The binder covered a mostly helical surface of an ANR family transcriptional regulator from Vibrio owensii. That surface included a hydrophobic patch around a tryptophan, another of leucines and aromatic residues near the C-terminus, and a series of arginines around and between them. The binder, an 87-residue minibinder, lay across it with its first two helices.

Target sequence: MTTTLKAESDYVEFARQACKFEREGGWSQAFEYWMKANDCAARPEHQTWSRLRAEFCAARSGNPIRLKRFYGLAVMK

Starting binder sequence: SMKEIMKKLFKTIEYYRNEIEDKLDELYENKKKRKESFKLFLEYEDVLEEVDEVILKGIEKGKLKEAHKEVKKLLEKQLKKVEKAMQ

Folding the sequences together gives this model.
Amino acid sequence: MTTTLKAESDYVEFARQACKFEREGGWSQAFEYWMKANDCAARPEHQTWSRLRAEFCAARSGNPIRLKRFYGLAVMK
Amino acid sequence: SMKEIMKKLFKTIEYYRNEIEDKLDELYENKKKRKESFKLFLEYEDVLEEVDEVILKGIEKGKLKEAHKEVKKLLEKQLKKVEKAMQ
């Protein structure tokens, strides 16, 4: 795998992991993965998207996890 | 511009996620509808995963306007399902 192909593959992997944390409300972890994606982004559209998402996640990193009832109450059963 | 379309996409996602998630929490408080709320939550998780893939591919292909329309369609459909369950 060439360095360029590896960089694009790494971007997609980090971006998908960041998205997973966003869906779960893990904003701090999502921020970390968006920053990893941004660090290896070679394409301008990837650089722009990952930077914007990182900023979005950082602004929410102090927020409580949404839908906590569904996760917590399922465990209580 | 590309950045402005990306920001519109952010706003659309946040609007619908806030609406759906608030209503799912409210639906759970109704004990008669609690099982339905959990089923809708599981569907919602699948919808969000699809939304993320639509965006990823829209950015890759330079088709962000089309991605925005599809994202709105997916989320609006789920919101309508949750709203119907609340009635």

Nothing was measured at the bench: all structures and effects on binding were computed predictions. Each variant was made from, and compared with, the best design so far, called the template. Target residues are labelled as such, and all others belong to the binder.

The first variant combined M6L and E60S. M6, in helix 1, had packed against target T48, W49 and L52. E60, in helix 2, had formed a salt bridge and a backbone hydrogen bond with target R43, plus a hydrogen bond to target H46. This variant was predicted to bind far better and became the template. L6 rested on target E45 and T48, while S60 only grazed target R43 and H46. M2 reached target P44 and F10 reached target F56, although E14 lost its salt bridge to target R60. Leucine may have seated helix 1 more favorably, but neither mutation was tested alone.

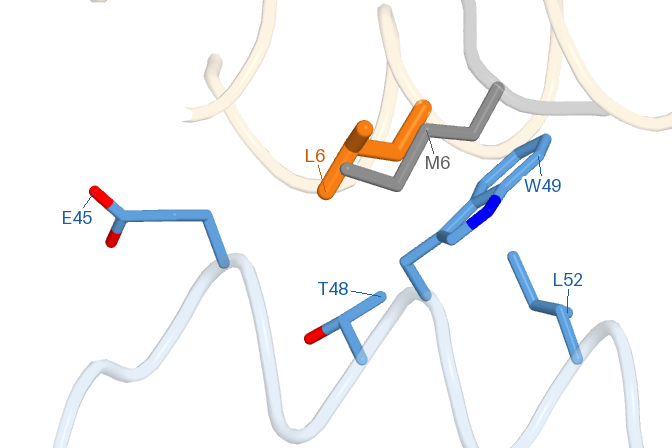
M6L beside target E45, T48, W49 and L52, with the old side chain gray, the new one orange and target residues blue. Here and below, any dashes link polar atoms that lie close in one sampled model; the text goes by what most predictions agree on, which may be fewer bonds.

Y44L replaced a helix 2 tyrosine that only brushed target L67. The variant was predicted to bind worse. L44 made no lasting contact with the target, and N18 lost its hydrogen bond and packing with target R66. The ring may have helped position its neighbors despite touching the target so little.

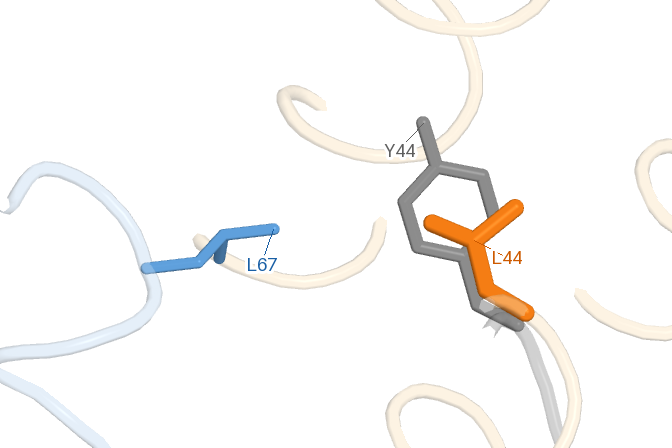
Y44L shown with target L67.

F41Y added a hydroxyl to the helix 2 ring that sat against target L67, F70 and Y71. Predicted binding was worse. Y41 kept target L67 and Y71 but lost target F70. A hydroxyl is costly to bury without a partner, so this hydrophobic patch probably suited the plain phenyl ring better.

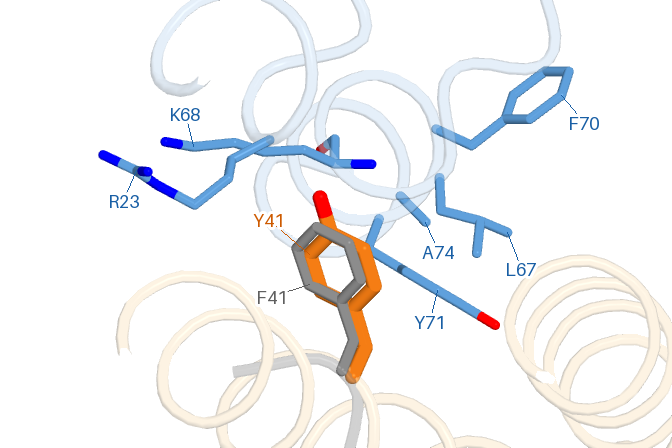
F41Y among target R23, L67, K68, F70, Y71 and A74.

L48I and E49D changed adjacent helix 2 residues, both of which leaned on target R23. Together they were predicted to bind far worse. Both new side chains still touched that arginine, and D49 even formed a salt bridge with it. The contacts did not explain so large a loss.

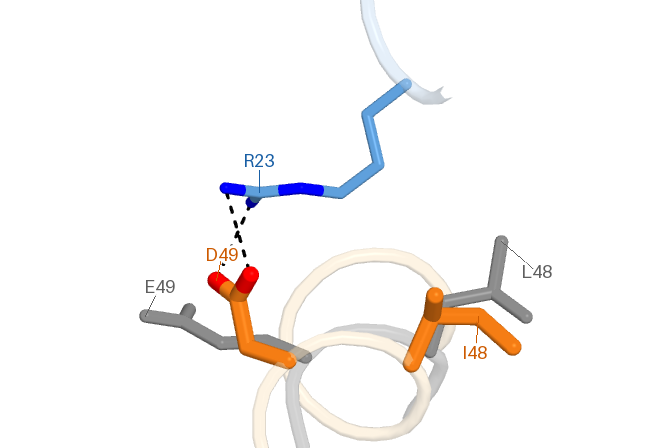
L48I and E49D next to target R23.

L6V was paired with E49M. In the template, L6 lay against target E45 and T48, and E49 against target R23. The pair was predicted to bind much worse. The binder adopted a different placement, in which V6 had no stable contact and M49 met target E45 and W49. Shortening one side chain or making the other hydrophobic could each have encouraged the move.

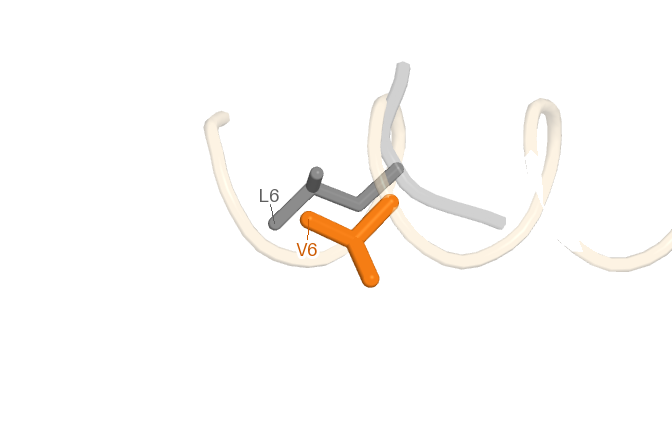
L6V with the old binder laid onto the new pose, where no target residue was near enough to draw.

The next variant carried L6Y and L56G. L6 had contacted target E45 and T48, and L56, in helix 2, had covered target V12 and R16. Modelled binding was far worse. Y6 hydrogen-bonded to the backbone of target E45 and packed against target T48, W49 and L52, while G56 lost hold of the target. Glycine removes a hydrophobic side chain and tends to loosen helices, but the bulky tyrosine may also have contributed.

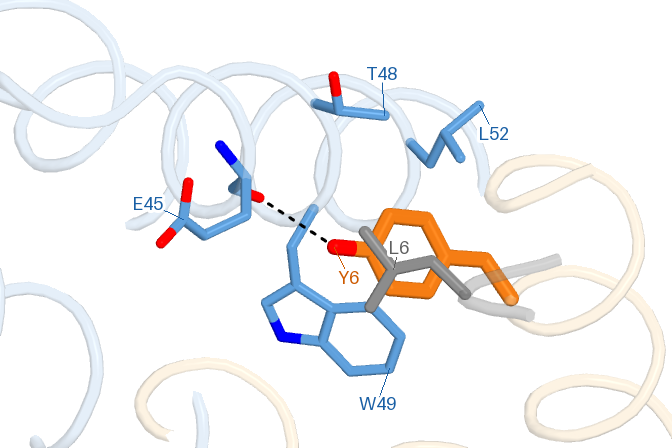
L6Y with target E45, T48, W49 and L52.

I55W enlarged a helix 2 residue that rested on target W49. It was predicted to bind far worse. W55 kept that contact and extended to target C19 and W34, while N18 stopped packing against target R66. The indole was possibly too large for the space, even though it touched more of the target.

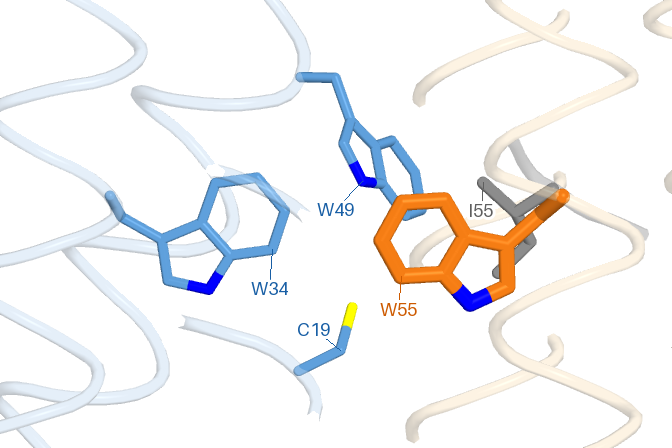
I55W beside target C19, W34 and W49.

E45W changed the binder's own E45, a helix 2 glutamate in marginal contact with target R23. The prediction was for much worse binding. W45 spread over target R23, E24 and Y71. A large ring may have shielded charged target groups from water without offering enough in return.

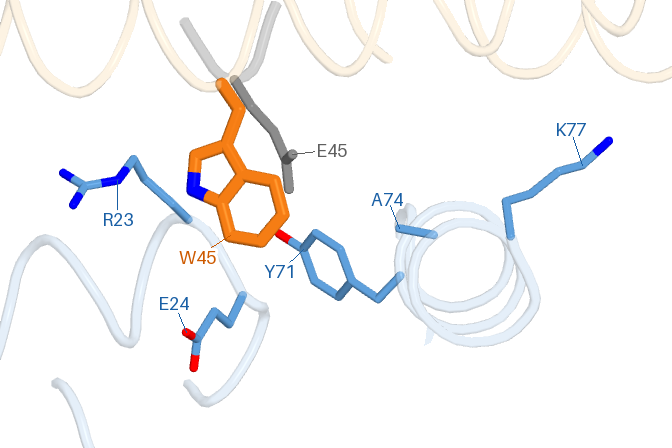
E45W with target R23, E24, Y71, A74 and K77.

I55L moved the branch point of the side chain lying on target W49, leaving its size unchanged. This variant was predicted to bind worse. L55 still touched that tryptophan and no other contact changed, so the contacts offered no explanation. Taken with I55W, the result suggested a preference for the shape of isoleucine.

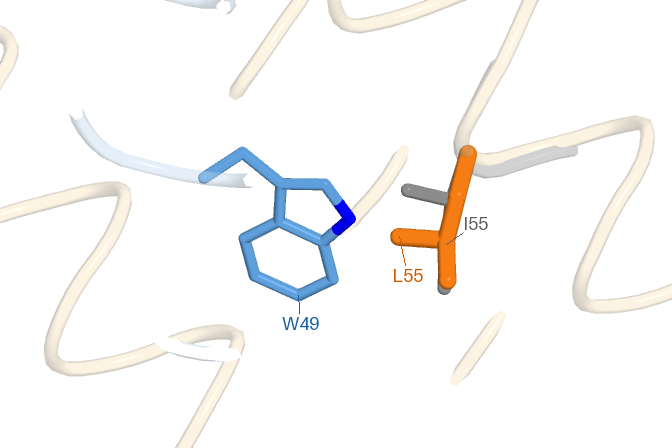
I55L next to target W49.

K3H and L9V were made together in helix 1. K3 had sat near the like charge of target R51, and L9 had packed against target W49. The result was worse predicted binding. H3 hydrogen-bonded to and packed against target T48, and V9 still reached target W49. Valine is shorter than leucine and less suited to a helix, which may have outweighed any relief of repulsion, though the effects were not separated.

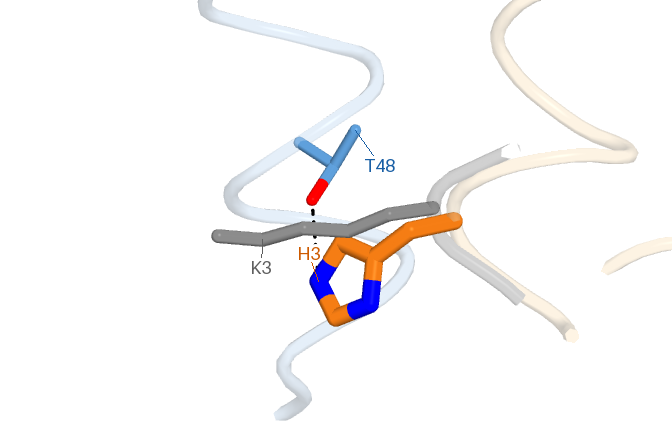
K3H shown with target T48.

L6I exchanged the leucine on target E45 and T48 for its isomer. This single mutation was predicted to make binding far worse. I6 contacted target W49 and L52 instead. Other contacts rearranged too: M2 left target P44, I13 left target W49, and R17 lost its salt bridge to target E22. Branching next to the backbone probably altered how helix 1 lay on the surface.

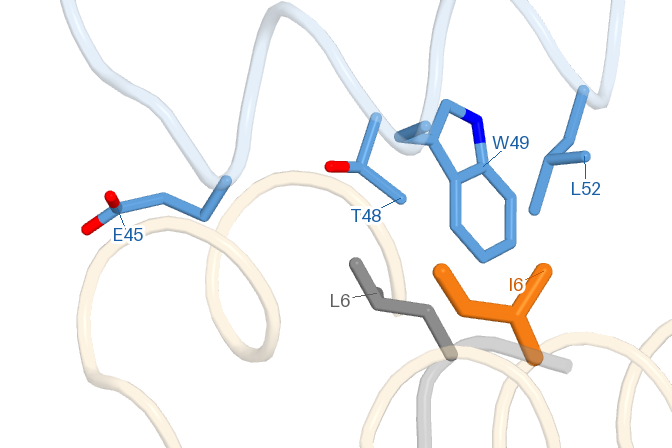
L6I among target E45, T48, W49 and L52.

F38Y and D52T both fell in helix 2. F38 had touched target F70 and L73, while D52 had packed against target C19 and formed a salt bridge with target R23. The variant was predicted to bind far worse. It could not be placed reliably on the target, so its contacts were unknown. Removing the charge that paired with target R23 was a plausible cause, but the added hydroxyl could not be excluded.

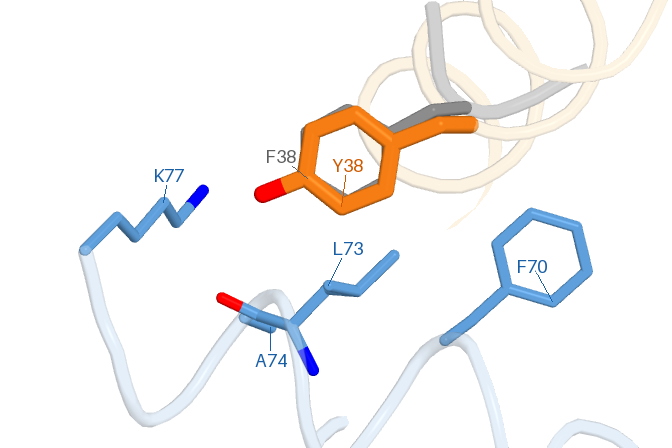
F38Y laid onto the earlier design's pose, with target F70, L73, A74 and K77.

E45Q turned the glutamate that skimmed target R23 into a neutral amide of the same length. It was predicted to bind better, and the template now carried M6L, E45Q and E60S. Q45 hydrogen-bonded to the backbone of target R23, and L6 gained contact with target W49. An amide can donate a hydrogen bond to a backbone carbonyl, which a carboxylate cannot, and this probably accounted for the gain.

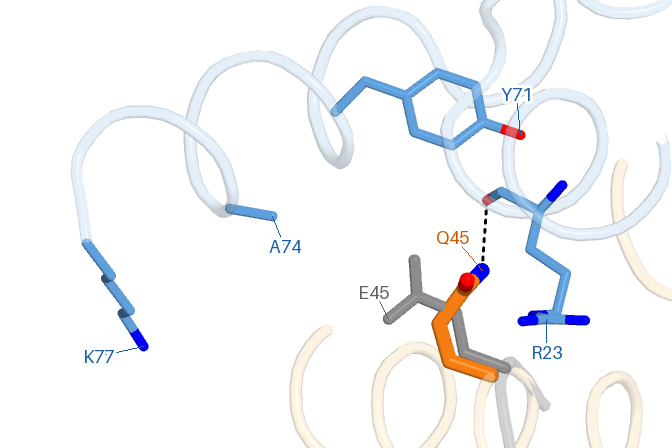
E45Q beside target R23, Y71, A74 and K77.

L6W and Y28W put tryptophans near opposite ends of helix 1. L6 had lain on target E45, T48 and W49, and Y28 on target R69, F70 and L73. The combination was predicted to bind much worse. No trustworthy arrangement of the complex emerged. Crowding at either site was possible, but there were no contacts to judge it by.

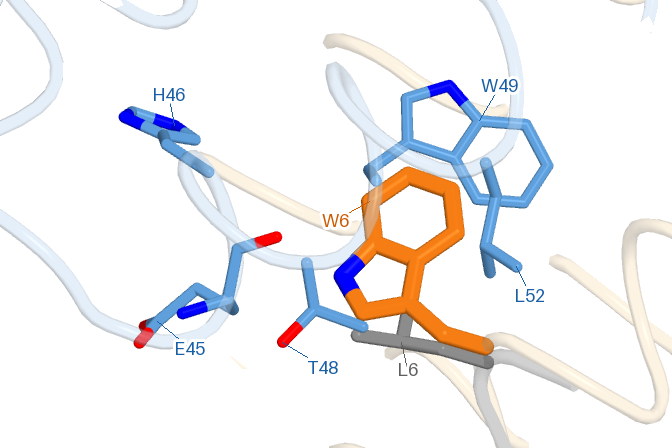
L6W laid onto the earlier design's pose, with target E45, H46, T48, W49 and L52.

L6Y was then combined with E53V. L6 had packed against target E45, T48 and W49, and E53, in helix 2, had formed a salt bridge with target R16. Binding was predicted to be far worse. Y6 again hydrogen-bonded to the backbone of target E45, and V53 made no steady contact. As in the earlier L6Y variant, M2 came off target P44 and I13 off target W49. That repetition suggested that tyrosine disturbed helix 1, although the missing salt bridge may have mattered as well.

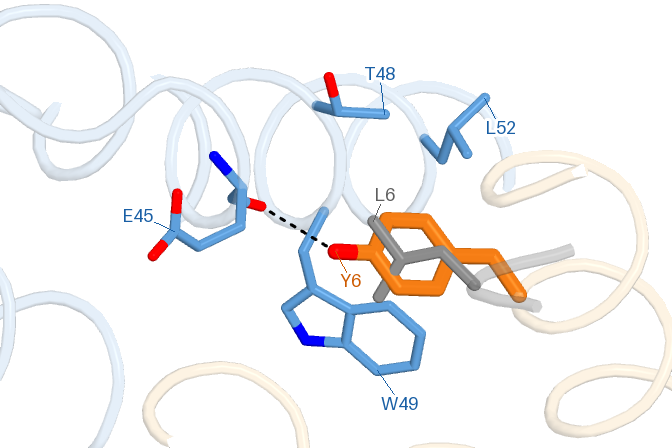
L6Y shown against target E45, T48, W49 and L52.

R17I was made with Q45K. R17, in helix 1, had paired with target E22 while lying close to the positive charges of target R53 and R60. Q45 had hydrogen-bonded to the backbone of target R23. This variant was predicted to bind worse. I17 packed against target F56, and K45 kept the backbone bond while also leaning on target R23. The cost may have come from losing the salt bridge or from placing a lysine beside an arginine.

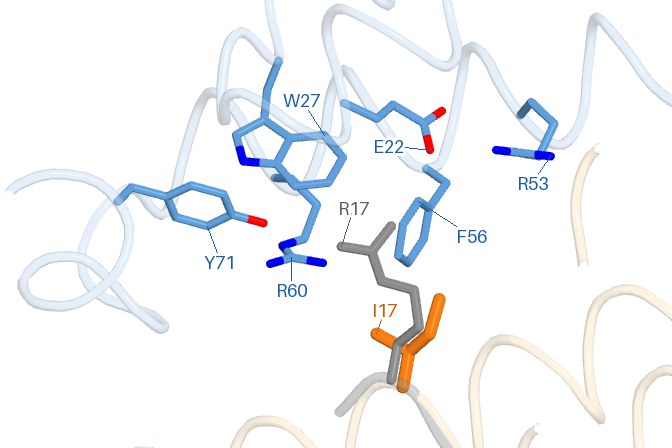
R17I among target E22, W27, R53, F56, R60 and Y71.

Q45D put a shorter, acidic side chain in place of the amide bonded to the backbone of target R23. Far worse binding was predicted. D45 hardly reached that residue, the hydrogen bond was gone, and L24 and D25 lost their contacts with target L67. This supported the inference that position 45 needed both reach and a hydrogen bond donor.

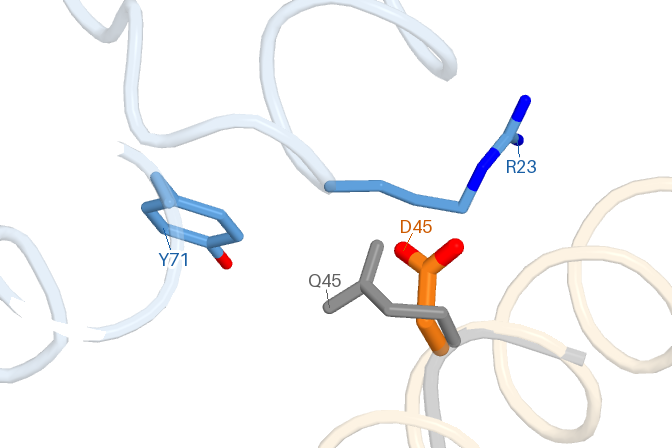
Q45D with target R23 and Y71.

L6P replaced the leucine that covered target E45, T48 and W49. The variant was predicted to bind much worse. The binder shifted, P6 made no sustained contact, and M2 pulled away from target P44 and E45. Proline lacks the backbone NH that a helix uses, so it probably distorted helix 1 as well as removing the leucine's packing.

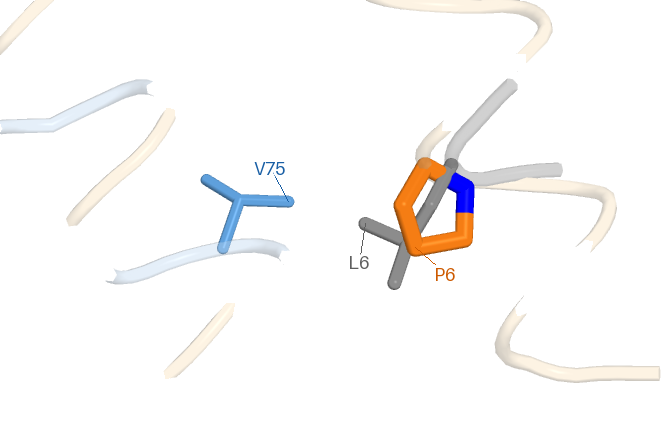
L6P with the old binder laid onto the new pose and target V75 drawn.

K3Y and F38E changed one residue in each interface helix. K3 had only grazed target T48, and F38 had rested on target L73. Predicted binding was about the same, and the template was kept. Y3 packed against target T48, E38 still touched target L73, and F41 and L42 also reached that leucine as Y28 left it. Both positions may have been tolerant, or a gain at one may have cancelled a loss at the other.

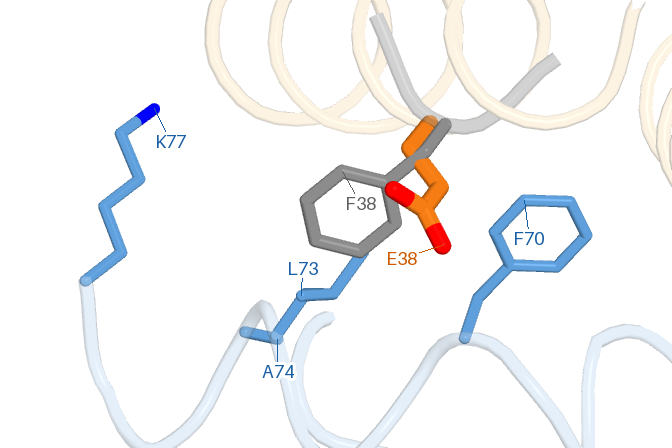
F38E beside target F70, L73, A74 and K77.

The best design of the series carried M6L, E45Q and E60S. It was predicted to bind far better than the starting binder, and its interface was modelled with confidence.

Final binder sequence: SMKEILKKLFKTIEYYRNEIEDKLDELYENKKKRKESFKLFLEYQDVLEEVDEVILKGISKGKLKEAHKEVKKLLEKQLKKVEKAMQ

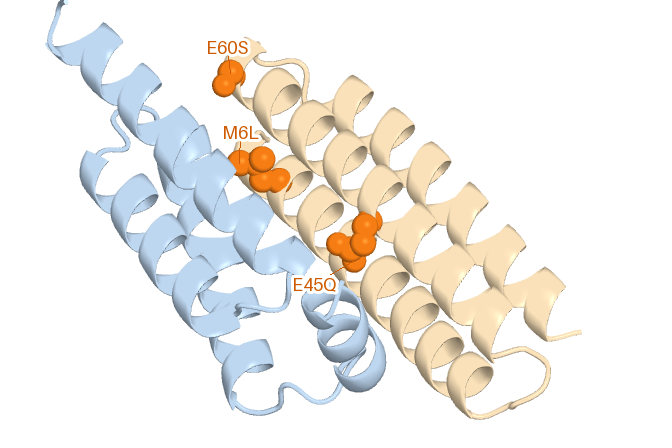
The whole final complex, with the target pale blue, the binder pale orange and the side chains changed by M6L, E45Q and E60S as orange spheres.

The predictions favored a closely fitted hydrophobic cluster around target W49, made of L6, L9, F10, I13, I55 and I59. Shape appeared to matter as much as hydrophobicity. Position 6 did best with leucine and position 55 with isoleucine, and swapping either for its isomer worsened predicted binding. At the other hydrophobic patch, around target L67, F70, Y71 and L73, the contacts came largely from L24, Y28 and F41, with phenylalanine preferred to tyrosine at 41. L56 covered target V12 and R16, and tyrosine was preferred to leucine at 44 despite little direct contact.

On the polar surface, the favored design met the arginines with acids: E21 with target R60, D22 with target R66, D52 with target R23 and E53 with target R16. R17 paired with target E22, although none of these pairs was tested in isolation. Position 45 did best with glutamine, a neutral donor long enough to reach the backbone of target R23. Serine at 60 kept a backbone hydrogen bond to target R43, but its own contribution was unresolved.

The predictions argued against proline or isoleucine at 6, tryptophan at 45 or 55, and an acid at 45. With less certainty, because the mutations came in pairs, they also disfavored valine or aromatic rings at 6, changing L48 and E49 together, and giving up D52, E53 or L56. An added contact or salt bridge did not by itself ensure better predicted binding.